Designing a minibinder against a thioredoxin-dependent peroxiredoxin

The target was a thioredoxin-dependent peroxiredoxin from the Terrabacteria group.

Target sequence: MIKINELAPDFTLKNEFNEDVCLSSFRGQKVILYFYPKDFTSGCTVQAICFSKHNDEFNKLGYKVIGVSKDTVASHSRFILKQNLNFMLLSDPTRQVLETYGVVKEKTMYGKKVKGTRRTTFIINEEGLISDIFYDVDPKTSTKELLAYLSSNK

Starting binder sequence: GELGEEEYEKRLVKAFRALVALFREELRRRRARRGSSGFSAERIAYLMAFMRYFFERIRNKELLEQVEKEADELIDEIYAQ

The predicted pose of the binder on its target:
Amino acid sequence: MIKINELAPDFTLKNEFNEDVCLSSFRGQKVILYFYPKDFTSGCTVQAICFSKHNDEFNKLGYKVIGVSKDTVASHSRFILKQNLNFMLLSDPTRQVLETYGVVKEKTMYGKKVKGTRRTTFIINEEGLISDIFYDVDPKTSTKELLAYLSSNK
Amino acid sequence: GELGEEEYEKRLVKAFRALVALFREELRRRRARRGSSGFSAERIAYLMAFMRYFFERIRNKELLEQVEKEADELIDEIYAQ
Repeated sequence: MIKINELAPDFTLKNEFNEDVCLSSFRGQKVILYFYPKDFTSGCTVQAICFSKHNDEFNKLGYKVIGVSKDTVASHSRFILKQNLNFMLLSDPTRQVLETYGVVKEKTMYGKKVKGTRRTTFIINEEGLISDIFYDVDPKTSTKELLAYLSSNK
Repeated sequence: GELGEEEYEKRLVKAFRALVALFREELRRRRARRGSSGFSAERIAYLMAFMRYFFERIRNKELLEQVEKEADELIDEIYAQ
């Protein structure tokens, strides 16, 4: 279970350029690390566009936005290109990082149990500690609410 | 009018295809050399920036769908091993 004031579990994942990115390389930098279910779905698209639209505002508050999903690097490249996104996406196709962060959920589809992703946002401070966790966020509204929250607390 | 816009966008598509052909040939040459070598992250970033330039300027839906499909094919080739 991930908890406030604990070190965010480290990981290395490929970004949209197939380049290795290690979470701990962002020490000294505040990070918004958000997990979403799948590229090109309506909620995930709306959420990503909203993060992209407000990315400059998050950057001015000192935050780097990073998205994580189970999709491949190729899918992320397409998603970024087609939706004109301006922040980093990290690929976790084995779901190992998703599992470590406790954002994998089981659901039933057509009588079968399948794994899904809890739409979750972690706020990580310059020391790499988790300062906030927002589980099961609404893809349509959560980005603006997060911006307002972080603006009022800084 | 509309005819002028269509001609402009067809010229954009031709430029896009010329760019894709250059990247495809470069990828082919890299793979023919000793050892497997794909594009660097910097090369992929330049490619995506060029693709975005064309996607932002092609408004005709049929033409845009064509260039999007061609971009998808190149992306698949780049990440193929």

All structures and outcomes here are computed predictions, not measurements, and real binding may differ.

1. The first step changed binder Arg52 to Tyr, and the variant came out far behind the starting design in the prediction. From helix 2, the arginine had hydrogen bonded to the backbone of target Ile80 and Leu85, and to target Asn84, which it also lay against. With tyrosine, the binder could not be placed reliably on the target. A likely reason is that arginine can donate hydrogen bonds in several directions, which a stiff ring with a hydroxyl cannot copy.

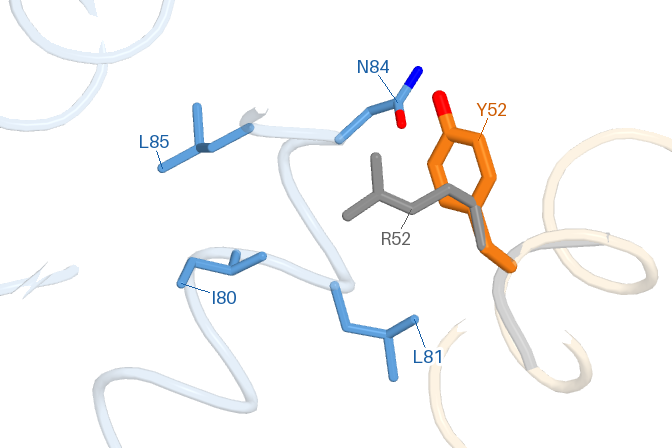
Binder Arg52 to Tyr, laid onto the earlier design's pose, with the old side chain in gray, the new one in orange and target Ile80, Leu81, Asn84 and Leu85 in blue. Each close-up shows one of several predicted models, with close polar atoms joined by dashes; the text goes by what most predictions agree on, which may be fewer bonds.

2. Binder Ala45 to Asp, Arg52 to Met and Asp72 to Glu went in together, and the modelled interaction got much weaker. In the starting design, Ala45 on helix 2 touched target Phe17, while Asp72 on helix 3 rested against target Arg78 and formed a salt bridge with target Lys82. The variant had no dependable pose from which to read new contacts. Methionine cannot supply arginine's hydrogen bonds, and the new aspartate may have been repelled by target Glu19, but the effects could not be separated.

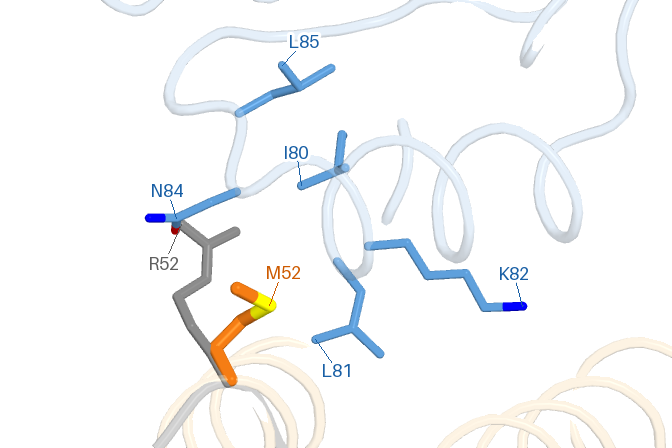
Binder Arg52 to Met, superimposed on the earlier design's pose, with target Ile80, Leu81, Lys82, Asn84 and Leu85.

3. Changing binder Arg52 to Phe was predicted to impair binding severely. As with tyrosine, the binder's placement became uncertain. The phenylalanine side chain has no hydrogen bond donor, so the result fitted the idea that the starting design depended on polar links to the target around Asn84 and Leu85.

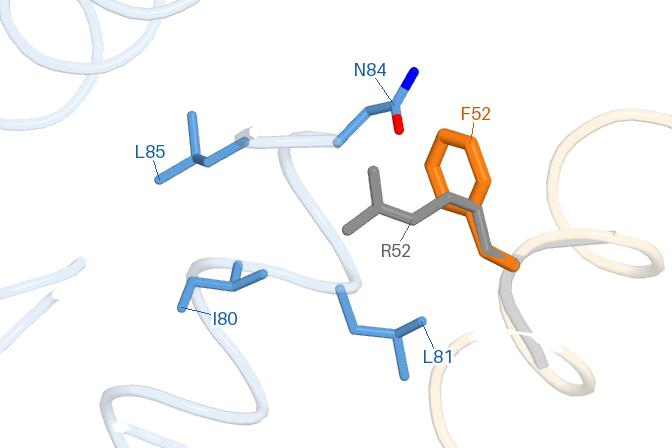
Binder Arg52 to Phe, overlaid on the earlier design's pose beside target Ile80, Leu81, Asn84 and Leu85.

4. This step combined binder Met48 to Leu, Met51 to Tyr and Asp72 to Ala, and it fell far behind in the prediction. The helix 2 methionines had provided flexible nonpolar packing, Met48 against target Phe17, Ser77 and Ile80, and Met51 against target Leu81. No trustworthy arrangement emerged for the variant. A branched leucine or a bulky ring may have fitted poorly, and alanine could not pair with target Lys82, but no single change could be blamed.

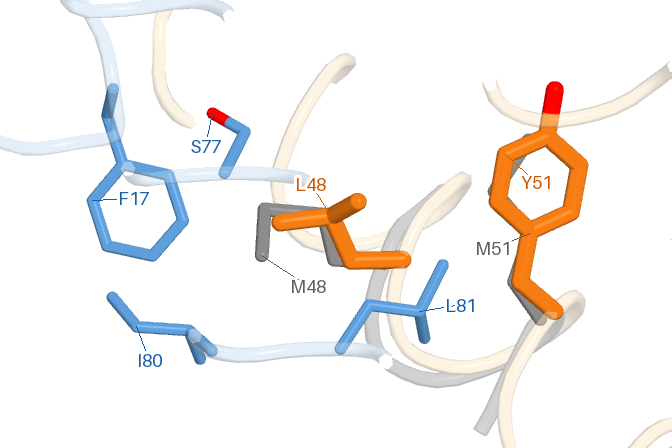
Binder Met48 to Leu and Met51 to Tyr, with target Phe17, Ser77, Ile80 and Leu81.

5. With binder Met51 to Ile, the modelled interaction got stronger, and this variant became the current lead. Isoleucine sat against target Leu81 just as methionine had, and nearby binder Met48 picked up a contact with target Glu16. Isoleucine is shorter and less mobile than methionine, so it may have offered the leucine a firmer hydrophobic surface and let helix 2 settle a little differently.

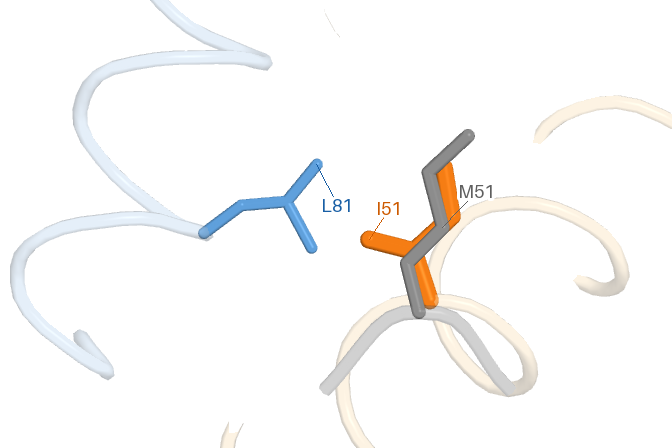
Binder Met51 to Ile next to target Leu81.

6. Binder Met48 to His came out behind the current lead in the prediction. Methionine had spread across target Glu16, Phe17, Ser77, Ile80 and Leu81. Histidine added a hydrogen bond to target Ser77 but lost touch with Glu16 and Ile80. In this design, the new polar bond apparently did not repay the lost packing.

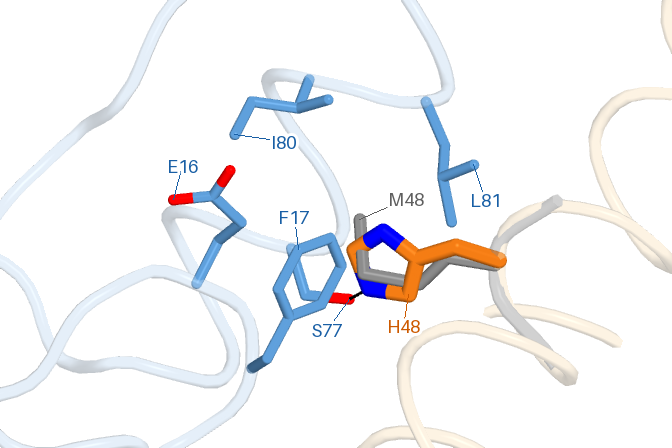
Binder Met48 to His among target Glu16, Phe17, Ser77, Ile80 and Leu81.

7. Binder Ala41 to Arg, on helix 2, was predicted to impair binding. Like the alanine, the arginine touched target Phe17 and Glu19, and it also formed a salt bridge with Glu19. Elsewhere, binder Tyr79 gained a hydrogen bond to target Ser77, but binder Met48 lost its contacts with target Glu16, Phe17 and Ser77. The long side chain may have nudged the helix out of position, gaining a charge pair at the expense of central packing.

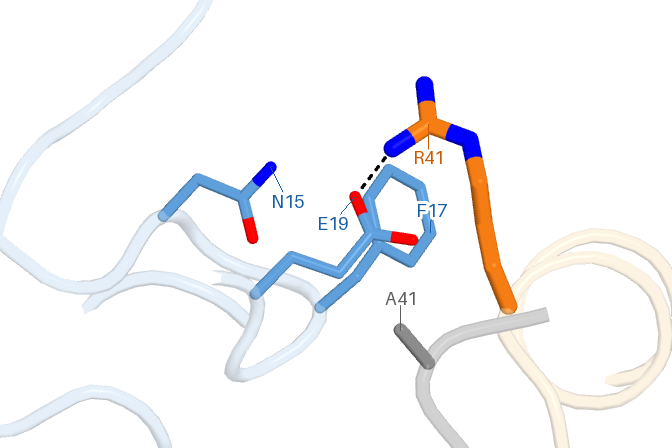
Binder Ala41 to Arg, with target Asn15, Phe17 and Glu19.

8. One helical turn along, binder Ala45 to Arg made the modelled interaction much stronger, and it joined Ile51 in the current lead. The arginine kept alanine's contact with target Phe17 and reached target Glu19 to form a salt bridge, while binder Ile75 gained a contact with target Ser77. The acidic partner was the same as in step 7, but from this position the side chain could apparently reach it without disturbing the surrounding packing.

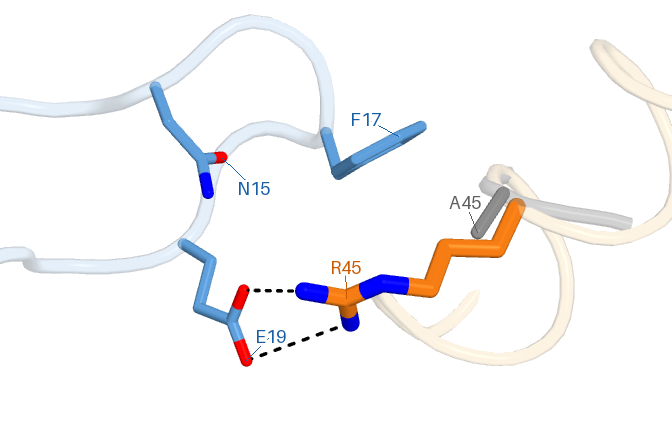
Binder Ala45 to Arg, with target Asn15, Phe17 and Glu19.

9. Binder Arg52 to Phe was tried again, now on the current lead, and came out behind in the prediction. The ring rested against target Asn84, but arginine's hydrogen bonds to that residue and to the backbone of target Leu85 were gone. The setback was smaller than in step 3, and the binder kept a defined pose. Binder Ile51 and Arg45 had perhaps made the interface less dependent on this polar anchor.

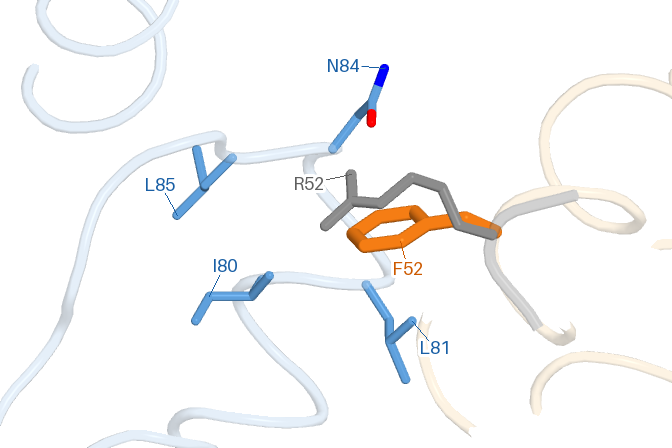
Binder Arg52 to Phe near target Ile80, Leu81, Asn84 and Leu85.

10. Together, binder Ile44 to Tyr, Arg45 to Leu and Arg52 to Asn were predicted to impair binding heavily. Binder Ile44 and Arg45 had both leaned on target Phe17, and the variant could not be positioned with any certainty. Leucine cannot form the salt bridge to target Glu19, asparagine was probably too short to reproduce the bonds around target Asn84, and tyrosine may have crowded Phe17. Any of these could have contributed.

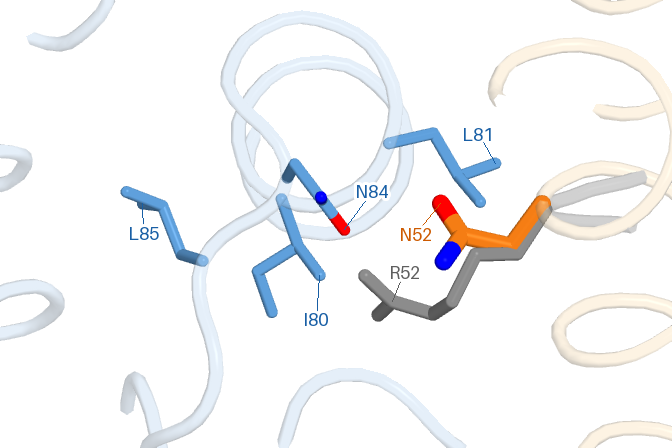
Binder Arg52 to Asn, laid onto the earlier design's pose, with target Ile80, Leu81, Asn84 and Leu85.

11. Binder Arg33 to Ala left the modelled interaction about the same and was not carried forward. This position lay in a loop, where neither side chain made lasting contact with the target. Binder Ala41 gained a contact with target Phe17, to no evident benefit. Unlike the arginines facing the target, this one seemed dispensable.

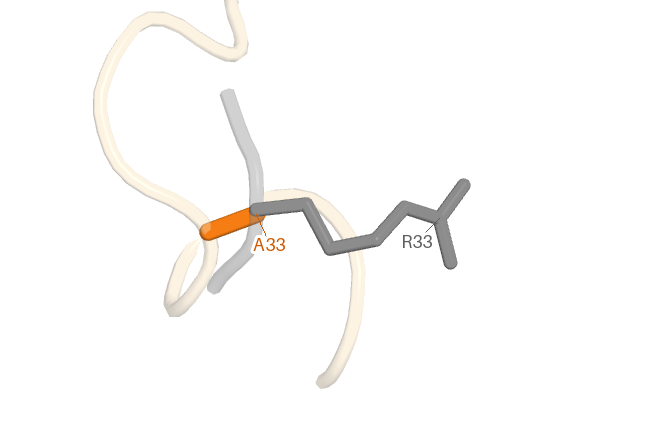
Binder Arg33 to Ala, with no target residue near enough to be drawn.

12. When binder Arg45 to Leu was made alone, the modelled interaction got much weaker. Leucine still touched target Phe17, but the salt bridge with target Glu19 disappeared, as did the contact between binder Ile75 and target Ser77. This isolated one of the changes from step 10 and suggested that covering the aromatic ring was only part of the job, with charge and reach supplying much of arginine's value.

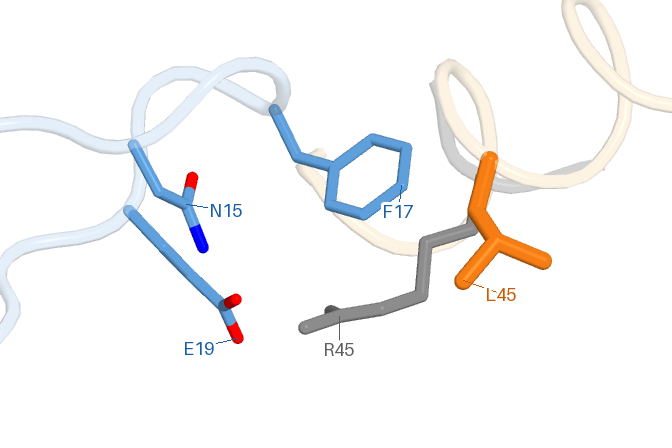
Binder Arg45 to Leu beside target Asn15, Phe17 and Glu19.

13. Binder Ile44 to Val finished roughly level in the prediction, so the current lead kept isoleucine. Both side chains lay against target Phe17, and with valine, binder Ala41 touched that ring too. The position appeared to tolerate a slightly smaller branched hydrophobic residue that still met the ring.

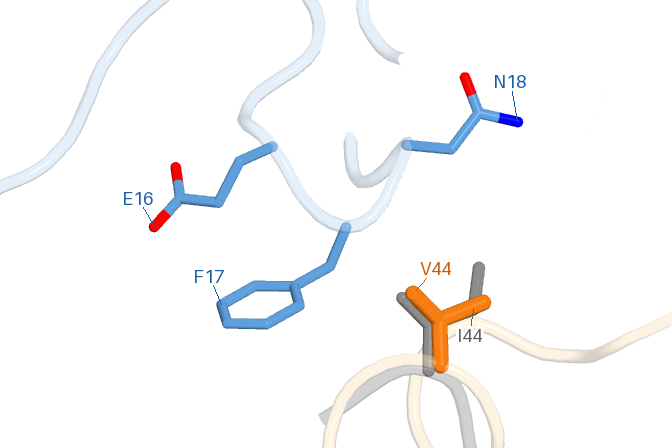
Binder Ile44 to Val, with target Glu16, Phe17 and Asn18.

14. Changing binder Ala41 to Glu put the design far behind in the prediction. Alanine and glutamate both contacted target Glu19, so the partner was unchanged, but an acid now sat against another acid. Charge repulsion was a plausible cause. Since arginine had also done worse here in step 7, added bulk may have been a problem as well.

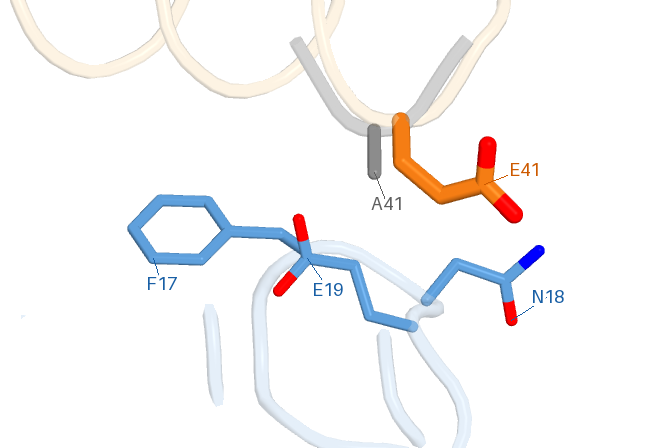
Binder Ala41 to Glu, with target Phe17, Asn18 and Glu19.

15. On helix 3, binder Glu68 to Tyr made no clear difference to predicted binding and was not kept. Glutamate had only grazed target Lys82, whereas tyrosine settled against it. Binder Asp72 also gained a salt bridge with that lysine, while binder Ile75 lost contact with target Ser77. The gains and the loss may have cancelled, or this edge of the interface may have mattered little.

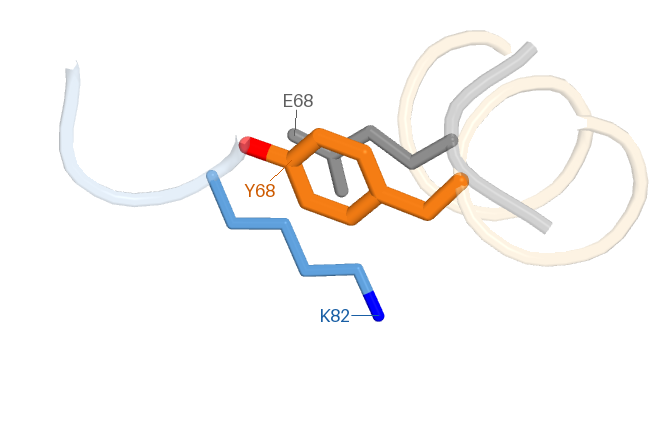
Binder Glu68 to Tyr next to target Lys82.

16. Binder Met48 to His was repeated on the current lead, where it was predicted to improve binding, and it was carried forward. As in step 6, histidine hydrogen bonded to target Ser77, stayed against Phe17 and Leu81, and gave up Ile80. This time it also kept contact with target Glu16. The only sequence difference from the step 6 variant was binder Arg45, which may have held helix 2 where the ring could both pack and hydrogen bond. The value of this change therefore depended on a neighbouring residue.

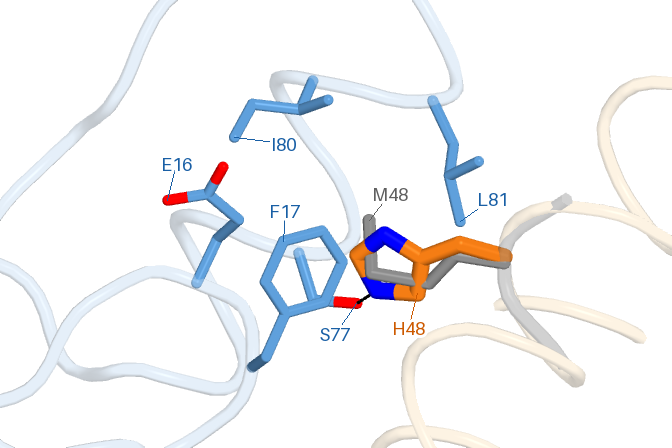
Binder Met48 to His, with target Glu16, Phe17, Ser77, Ile80 and Leu81.

17. Binder Arg45 to Tyr weakened the modelled interaction sharply. Tyrosine remained in contact with target Phe17 but could not form the salt bridge to target Glu19. Alanine, leucine and tyrosine had now each touched that ring and each fared far worse than arginine, which pointed to the charge pair as the important difference.

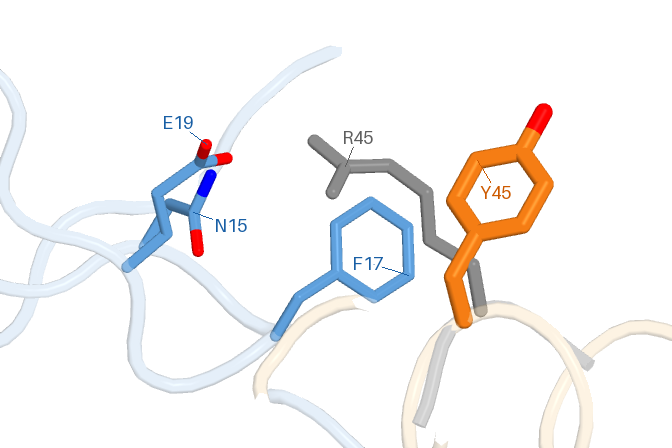
Binder Arg45 to Tyr near target Asn15, Phe17 and Glu19.

18. Binder Phe50 to Gln, Phe55 to Tyr and Glu56 to Gln, all on helix 2, together came out ahead in the prediction and entered the current lead. Before and after, position 50 had no persistent contact with the target, the ring at 55 lay against target Leu81, and position 56 only brushed target Asn84. The contacts did not explain the gain, and none of the changes was tested separately.

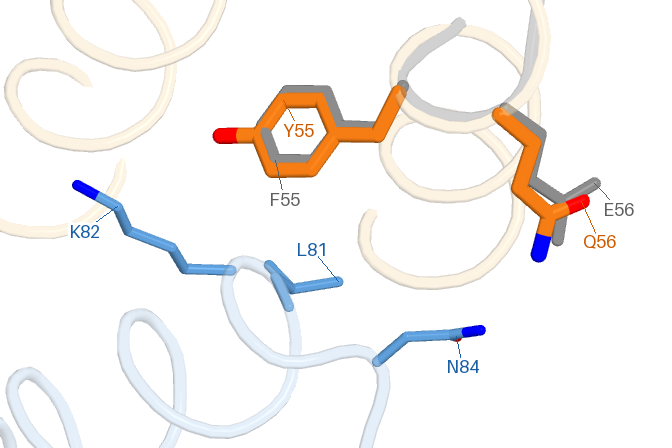
Binder Phe55 to Tyr and Glu56 to Gln, with target Leu81, Lys82 and Asn84.

The design from step 18 was the best overall. It carried Ala45 to Arg, Met48 to His, Phe50 to Gln, Met51 to Ile, Phe55 to Tyr and Glu56 to Gln, and it came out far ahead of the starting binder in the prediction, with a confidently modelled interface.

Final binder sequence: GELGEEEYEKRLVKAFRALVALFREELRRRRARRGSSGFSAERIRYLHAQIRYFYQRIRNKELLEQVEKEADELIDEIYAQ

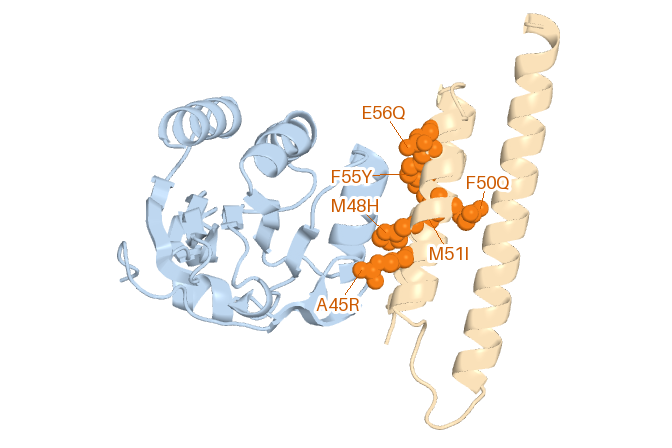
The whole final complex, with the target in pale blue, the binder in pale orange and the side chains that differ from the start as orange spheres.

For this target, the predictions favored a binder whose helix 2 combined close packing with two anchoring arginines. Binder Arg45 lay along target Phe17 and paired with Glu19, while binder Arg52 hydrogen bonded to target Asn84 and the Leu85 backbone. Between them, histidine at binder position 48 offered packing and a hydrogen bond to target Ser77, although it beat methionine only with Arg45 present. The preferred packing residues on the binder were a small alanine at 41, isoleucine or valine at 44 against target Phe17, and isoleucine at 51 against target Leu81, which also met an aromatic ring at binder position 55.

Helix 3 completed the modelled interface. Its acids Glu68 and Asp76 paired with target Lys82 and Arg78 respectively, though tyrosine did about as well at 68, and binder Asp72 also touched that arginine. Binder Ile75 covered target Ala74, Ser77 and Arg78, and binder Tyr79 covered target Asn18, Val73 and Ala74. Binder positions 75, 76 and 79 were never varied, so their preferences remained untested.

The predictions argued against replacing either anchoring arginine with an aromatic or other nonpolar residue, and against a long charged side chain at binder position 41, above all an acid beside target Glu19. They favored a new salt bridge or hydrogen bond mainly where the packing around it was largely preserved.